The target was a helix-turn-helix domain-containing protein from Gemmata.

Target sequence: MPTVPQIPLPAGDRWMQTRELAQLFGLNAETINRWRRTGRLKGYPVGKMFWYKRSDVNVLLEAMKLPTI

Starting nanobody, numbered sequentially along the chain: QVQLVESGGGLVQAGGSLRLSCAASGSVSGINLMGWYRQAPGKQRDFLAVISRIGITDYADSVKGRFTISRDNAKNTAYLQMNSLKVEDTAVYYCAADSLYPPLTRYWGQGTQVTVSS

Predicted structure:
Amino acid sequence: MPTVPQIPLPAGDRWMQTRELAQLFGLNAETINRWRRTGRLKGYPVGKMFWYKRSDVNVLLEAMKLPTI
Amino acid sequence: QVQLVESGGGLVQAGGSLRLSCAASGSVSGINLMGWYRQAPGKQRDFLAVISRIGITDYADSVKGRFTISRDNAKNTAYLQMNSLKVEDTAVYYCAADSLYPPLTRYWGQGTQVTVSS
Repeated sequence: MPTVPQIPLPAGDRWMQTRELAQLFGLNAETINRWRRTGRLKGYPVGKMFWYKRSDVNVLLEAMKLPTI
Repeated sequence: QVQLVESGGGLVQAGGSLRLSCAASGSVSGINLMGWYRQAPGKQRDFLAVISRIGITDYADSVKGRFTISRDNAKNTAYLQMNSLKVEDTAVYYCAADSLYPPLTRYWGQGTQVTVSS
């Protein structure tokens, strides 16, 4: 049972895990982790896992001129 | 069972350019990510660039701005355009492809030598 970050999200936003992002984009965890480490995408730690806001992912996608999710 | 064949390596003077190609064959429908790595003598294999099926890219800081990855999905081929080459770019360059089936499976090419002379 994964525990999401204890940060309230606006209506319409949701938490996403690294693996979900990798599958969605056809990437790997290595790339998502590199984006987190280099500051391109903010990760929210809970235990040993990182979570991401869909809204932040969409900002990144828009900067790449790609469809949002 | 994916086979990767690199081409385009060779000898080039510093400041020059090369374009590497990596053609994938076999069970290619599961490939979701293609990438380039390199290994200099006495060093570990280093990440350079990756590209997803939908065109999302990422680069190592050391090559950002000089190297460009692209792919042609119809040909199952990835390319690495290398500009402003430096002696420190001398290495064996490897193509990699990551498969969804089975997950966490990476296939490697045999490598192609790039030598940059001063």

Every structure and outcome described here was predicted by computation rather than measured.

The first variant combined the binder mutations N32Y, S52D and D98G. N32 in CDR1 had grazed target G26 and L27, S52 in CDR2 had rested against L27, and D98 in CDR3 had hydrogen-bonded to target N28. The set was predicted to underperform the starting design, which remained the running best. No reliable bound arrangement emerged, and the effects of the three mutations could not be separated.

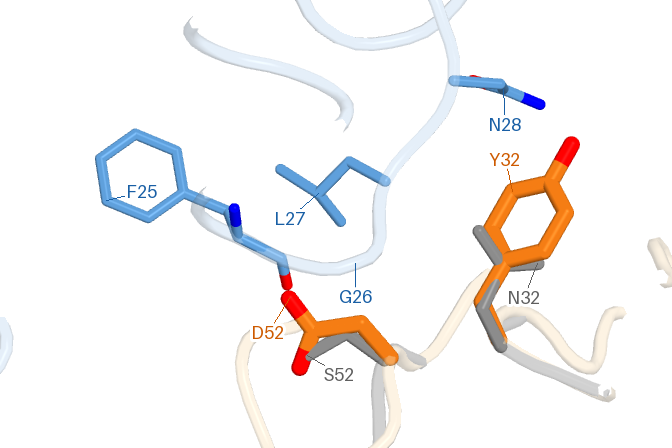
N32Y and S52D are overlaid on the earlier pose near target F25, G26, L27 and N28, with old side chains gray, new ones orange and target residues blue. Dashes in these pictures mark polar contacts in a single prediction; some don't hold up in repeat predictions, and the text doesn't count them.

L104G removed a CDR3 side chain that had no lasting contact with the target. In the prediction, this variant looked like a better binder than the running best, and the mutation was carried forward. The glycine made no lasting contact either, so the contacts did not explain the gain.

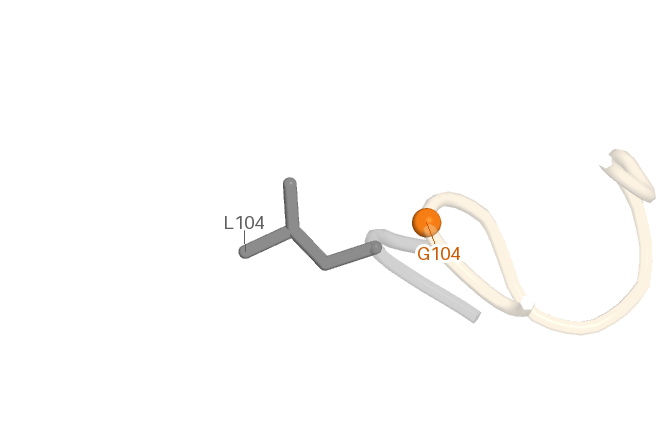
L104G is shown with no target residue close enough to draw.

D98S replaced the binder aspartate that hydrogen-bonded to target N28 with a shorter, uncharged side chain. When it was introduced, the predicted verdict for binding was severe impairment. The nanobody could not be placed with confidence, suggesting that in these surroundings serine could not stand in for the aspartate.

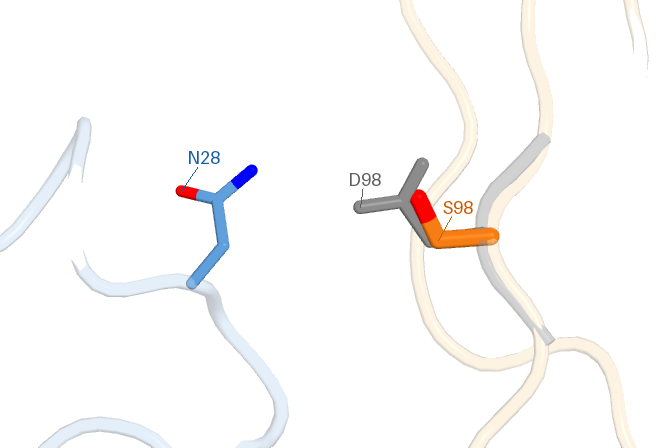
D98S is overlaid on the earlier pose beside target N28.

V50W put tryptophan in place of a CDR2 valine that lightly brushed target T31 and R34. It was predicted to underperform the running best by a wide margin. No dependable complex was found, perhaps because the large indole ring had no room against the target helix carrying those residues.

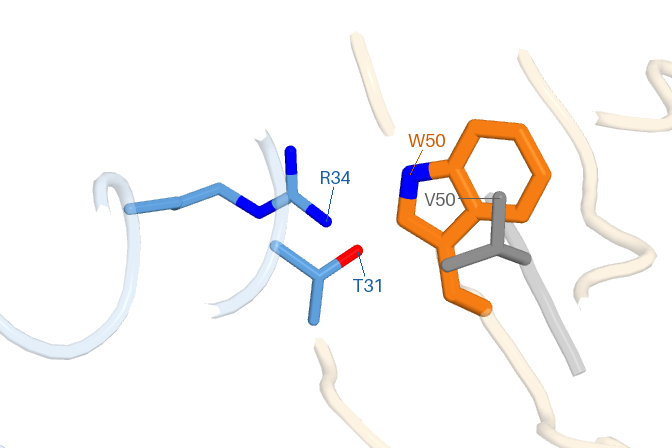
V50W is shown with target T31 and R34.

Y59H changed a CDR2 tyrosine that made no persistent contact with the target. As modelled, the variant looked like neither a better nor a worse binder than the running best, and it was not kept. Histidine also stayed out of contact, consistent with a peripheral position, although the neighboring binder residue D58 gained packing against target W35.

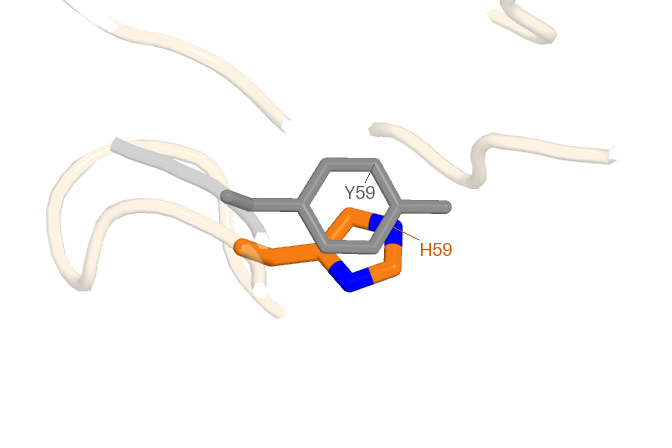
Y59H is shown with no target residue within drawing range.

D58N and D98Y together removed two negative charges from the binder. D58 in CDR2 had lain against target T31 and R34, formed salt bridges with R34 and R40, and hydrogen-bonded to W35, while D98 had bonded to target N28. With both introduced, the computed verdict was a large impairment of binding, and the placement became uncertain. Asparagine cannot form salt bridges, which offered one explanation, but the bulky tyrosine at 98 could equally have been responsible.

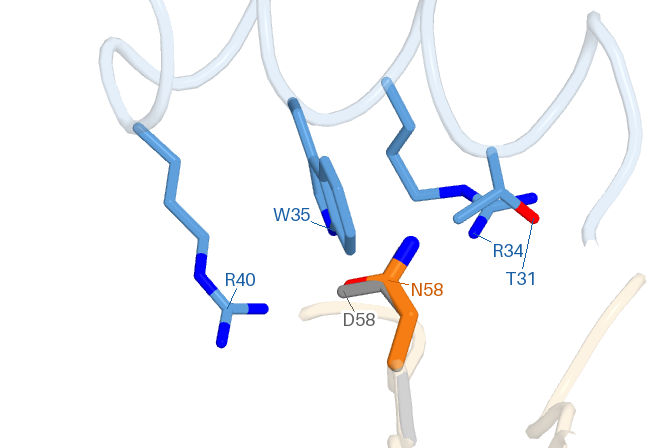
D58N is overlaid on the earlier pose among target T31, R34, W35 and R40.

The next variant carried Y59L, D98I and R106F. Binder Y59 had no regular partner, whereas D98 had its hydrogen bond to target N28, and R106 in CDR3 formed a salt bridge with target E30. The set was predicted to fall far below the running best and gave no trustworthy pose. Isoleucine and phenylalanine could supply neither polar interaction, a plausible cause, although no single mutation was isolated.

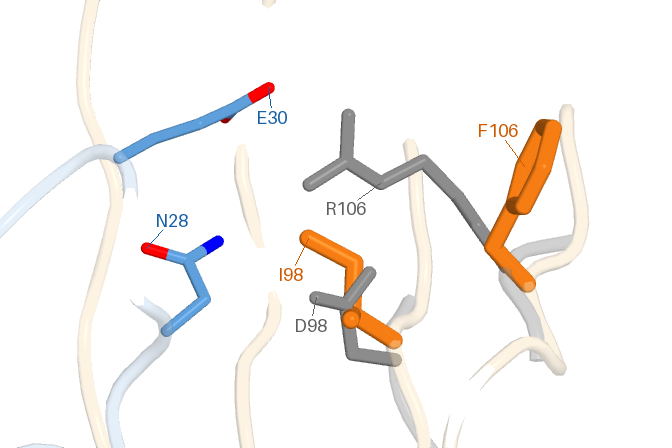
R106F and D98I are overlaid on the earlier pose near target N28 and E30.

N32S, L33N and T105I were then made together. In CDR1, N32 had skimmed target G26 and L27, and L33 had packed against L27 and N28; T105 in CDR3 had no stable contact. The variant looked, in the prediction, like a much worse binder than the running best. Its position on the target was unresolved, leaving no contacts to show whether lost leucine packing or another change was at fault.

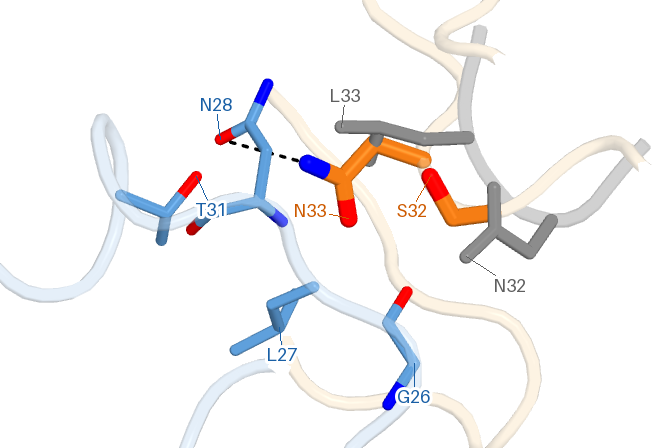
L33N and N32S are shown with target G26, L27, N28 and T31.

Y101G stripped the aromatic ring from a CDR3 position that did not consistently reach the target. The predicted verdict for binding was essentially no change, and the running best was retained. Glycine likewise found no steady partner, so the ring appeared dispensable in this design.

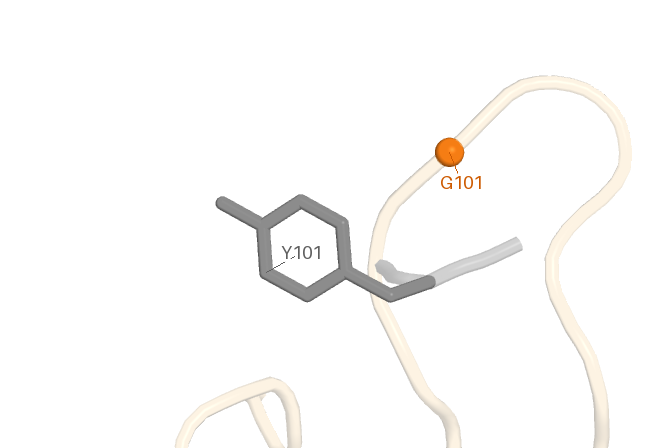
Y101G is shown with the old binder overlaid on the new pose and no target residue near enough to draw.

Another variant joined I56T to D58N and D98Y. I56 in CDR2 had nestled against the hydrophobic target residues F25, L27, W35, M64 and L66. Binder D58 had engaged target T31, R34, W35 and R40, and D98 had bonded to target N28. This set was predicted to underperform the running best greatly, with no convincing bound structure. Threonine probably suited the nonpolar patch less well, but the other two mutations had already fared very poorly without it, so its own cost was unknown.

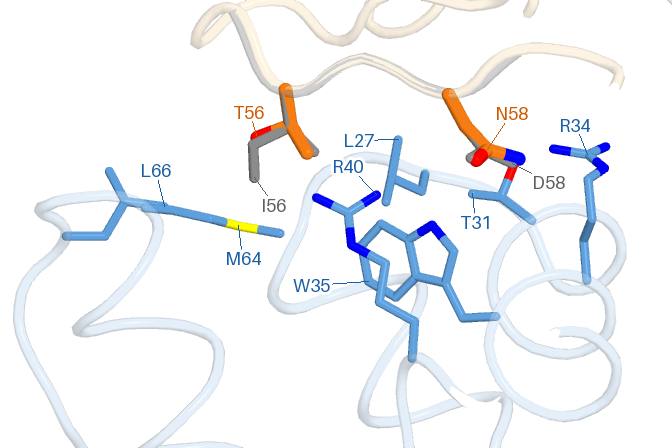
I56T and D58N are overlaid on the earlier pose with target L27, T31, R34, W35, R40, M64 and L66.

L33N was next paired with D98S. Both binder positions faced target N28, the leucine lying against it and L27, and the aspartate hydrogen-bonding to it. As modelled, the variant looked like a better binder than the running best, and both mutations were carried forward. N33 kept contact with L27 and formed hydrogen bonds to N28 and the backbone of target G26, while S98 also bonded to N28. Elsewhere, binder V50 and S52 gained packing against target L27, as did D58 against target W35, while I56 lost contact with both.

On the same running best, D98S alone had been strongly unfavorable, so its effect depended on position 33. An asparagine amide can both donate and accept hydrogen bonds, and it may have secured the target loop in a position that the short serine could reach. L33N had also fared poorly in a variant that retained D98, although two other mutations clouded that comparison.

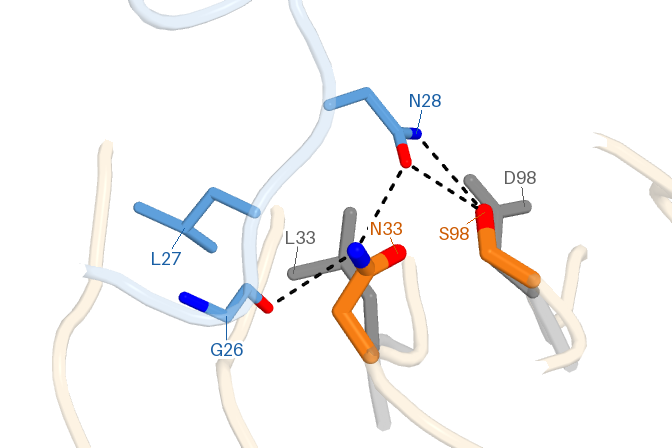
L33N and D98S are shown with target G26, L27 and N28.

N33K exchanged the new binder asparagine, which touched target L27 and bonded to G26 and N28, for lysine. With this mutation, the expected verdict for binding was severe impairment. No pose could be assigned with confidence. The long, charged side chain, unable to accept a hydrogen bond, probably could not reproduce the compact amide's fit to the loop.

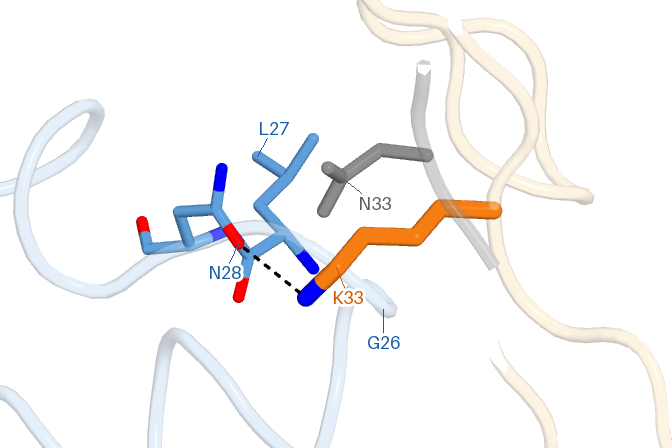
N33K is shown beside target G26, L27 and N28.

I56R and R106P altered two separate parts of the interface. Binder I56 at this stage lay against target M64 and L66, and R106 paired with target E30. The variant was predicted to trail the running best by a large margin and yielded no reliable complex. A charge in the hydrophobic patch, the lost salt bridge and proline's restriction of the backbone were all possible causes.

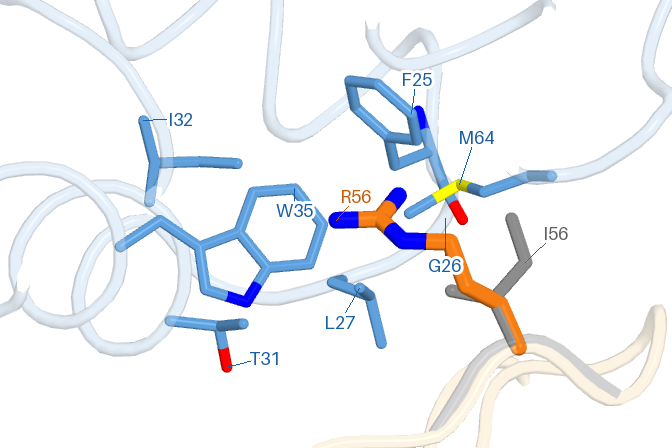
I56R is overlaid on the earlier pose with target F25, G26, L27, T31, I32, W35 and M64.

S52D was then made alone, at the binder serine that rested on target L27. In the prediction, it looked like a far worse binder than the running best, and its binding geometry was left uncertain. A carboxylate is costly to remove from water, and a neighboring leucine would probably have offered nothing in return.

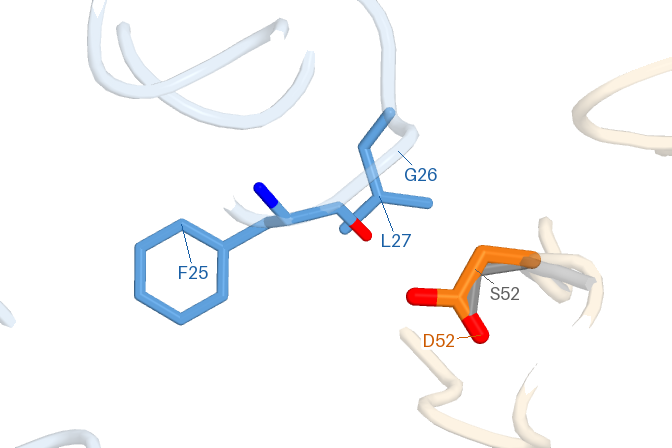
S52D is overlaid on the earlier pose near target F25, G26 and L27.

N32S was combined with D58E. Binder N32 now packed against target G26, while D58 touched target T31, packed and hydrogen-bonded with W35, and formed salt bridges with R34 and R40. When the pair was introduced, the computed verdict was a large loss of binding, with no credible placement. Glutamate preserved the charge, but its extra methylene may have pushed the carboxylate out of register with its partners. A contribution from N32S could not be excluded.

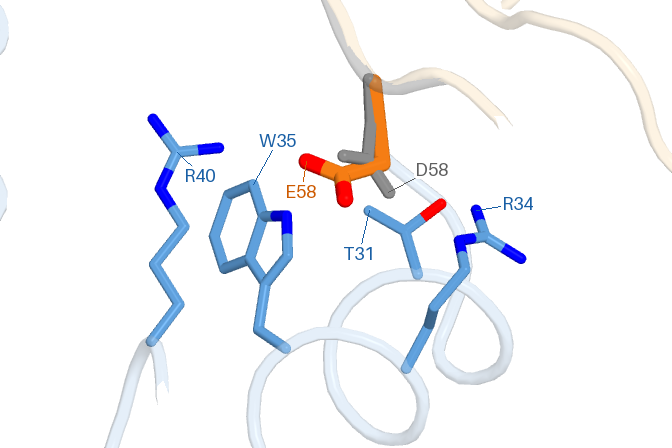
D58E is overlaid on the earlier pose among target T31, R34, W35 and R40.

V28T, N32S and Y101G came together in the following variant. Of the original binder residues, only N32 had a steady contact, with target G26. The set was predicted to outperform the running best, and all three mutations were carried forward. T28 remained out of contact and S32 only grazed G26, but the backbone of G101 hydrogen-bonded to target Q23, and binder L100 settled against target Q23, G26 and N28.

Glycine's flexibility may have let CDR3 approach the target. Y101G alone had made little difference in an earlier design, however, so any such effect presumably needed the other mutations present, and none could take sole credit. The tolerance of N32S here also pointed to D58E as the likelier problem in the preceding variant.

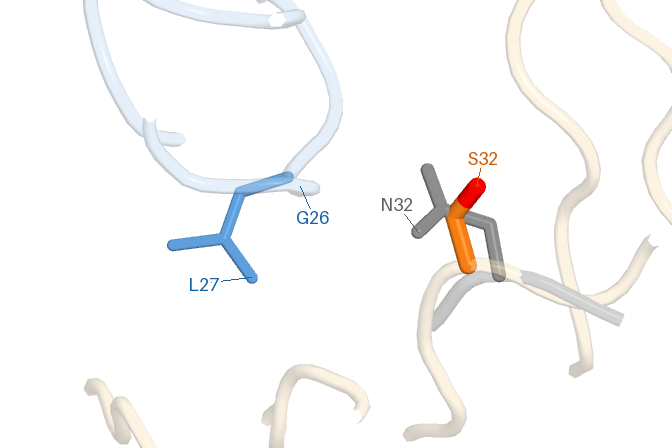
N32S is shown with target G26 and L27.

I56L substituted an isomer for the binder isoleucine that lay against target F25, M64 and L66. The modelled variant looked like a worse binder than the running best. Leucine touched the same residues, so the contacts did not account for the decline, although its different branching may have fitted the patch less snugly.

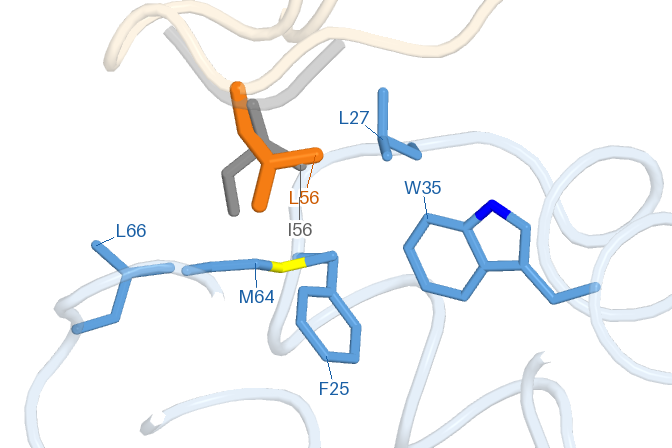
I56L is shown with target F25, L27, W35, M64 and L66.

G101K added a long, positively charged side chain to the binder residue whose backbone bonded to target Q23. The predicted verdict for binding was severe impairment, and no well-defined complex resulted. Because tyrosine had been tolerated here earlier, size alone was an incomplete explanation. The newer CDR3 arrangement may have depended on glycine, or the charge may have been unfavorable.

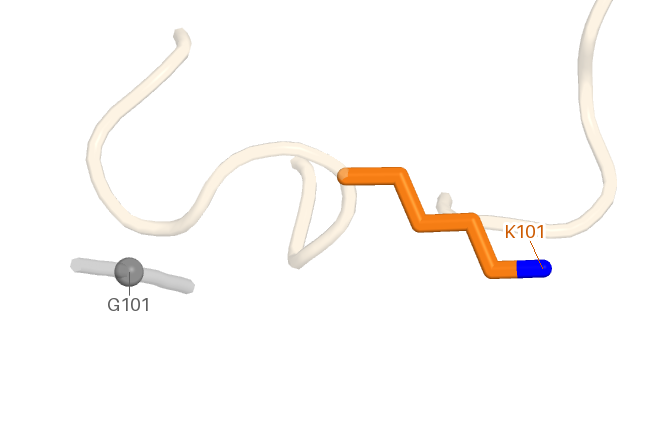
G101K is overlaid on the earlier pose, with no target residue close enough to appear.

The best design overall therefore carried V28T, N32S, L33N, D98S, Y101G and L104G. It was predicted to bind far better than the starting nanobody, and its interface was modelled with confidence.

Final sequence: QVQLVESGGGLVQAGGSLRLSCAASGSTSGISNMGWYRQAPGKQRDFLAVISRIGITDYADSVKGRFTISRDNAKNTAYLQMNSLKVEDTAVYYCAASSLGPPGTRYWGQGTQVTVSS

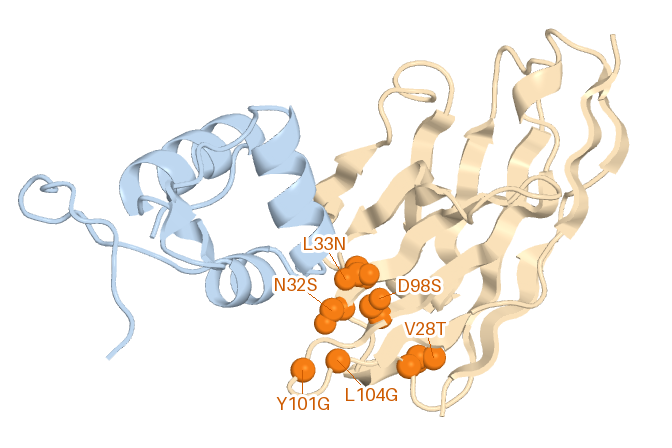
The whole final complex is shown with the target pale blue, the binder pale orange and the side chains that differ from the start as orange spheres.

Taken together, the predictions favored a binder that met the target's G26 to N28 loop with compact, neutral hydrogen-bonding residues, specifically N33 and S98 as a pair. Binder V50 and S52 lay against target L27, while L100 covered the loop and, with the backbone of G101, reached target Q23. The target's charged residues were met by opposite charges: aspartate at binder position 58 for R34 and R40, with a hydrogen bond to W35, and arginine at 106 for E30, with a hydrogen bond to N28. The binder framework contributed as well, Y37 bonding to target E30 and F47 lying against target R34. For the target's hydrophobic patch of F25, M64 and L66, isoleucine at binder position 56 was preferred even to leucine.

As single mutations, the predictions disfavored tryptophan at binder position 50, aspartate at 52, lysine at 33 or 101, and serine at 98 while leucine remained at 33. Every variant that replaced D58 or R106, or made position 56 polar, also fared very poorly, although each carried other mutations. The favored course was to preserve those charged and hydrophobic contacts, keep positions 50 and 52 small and uncharged, and choose the residues at 33 and 98 together.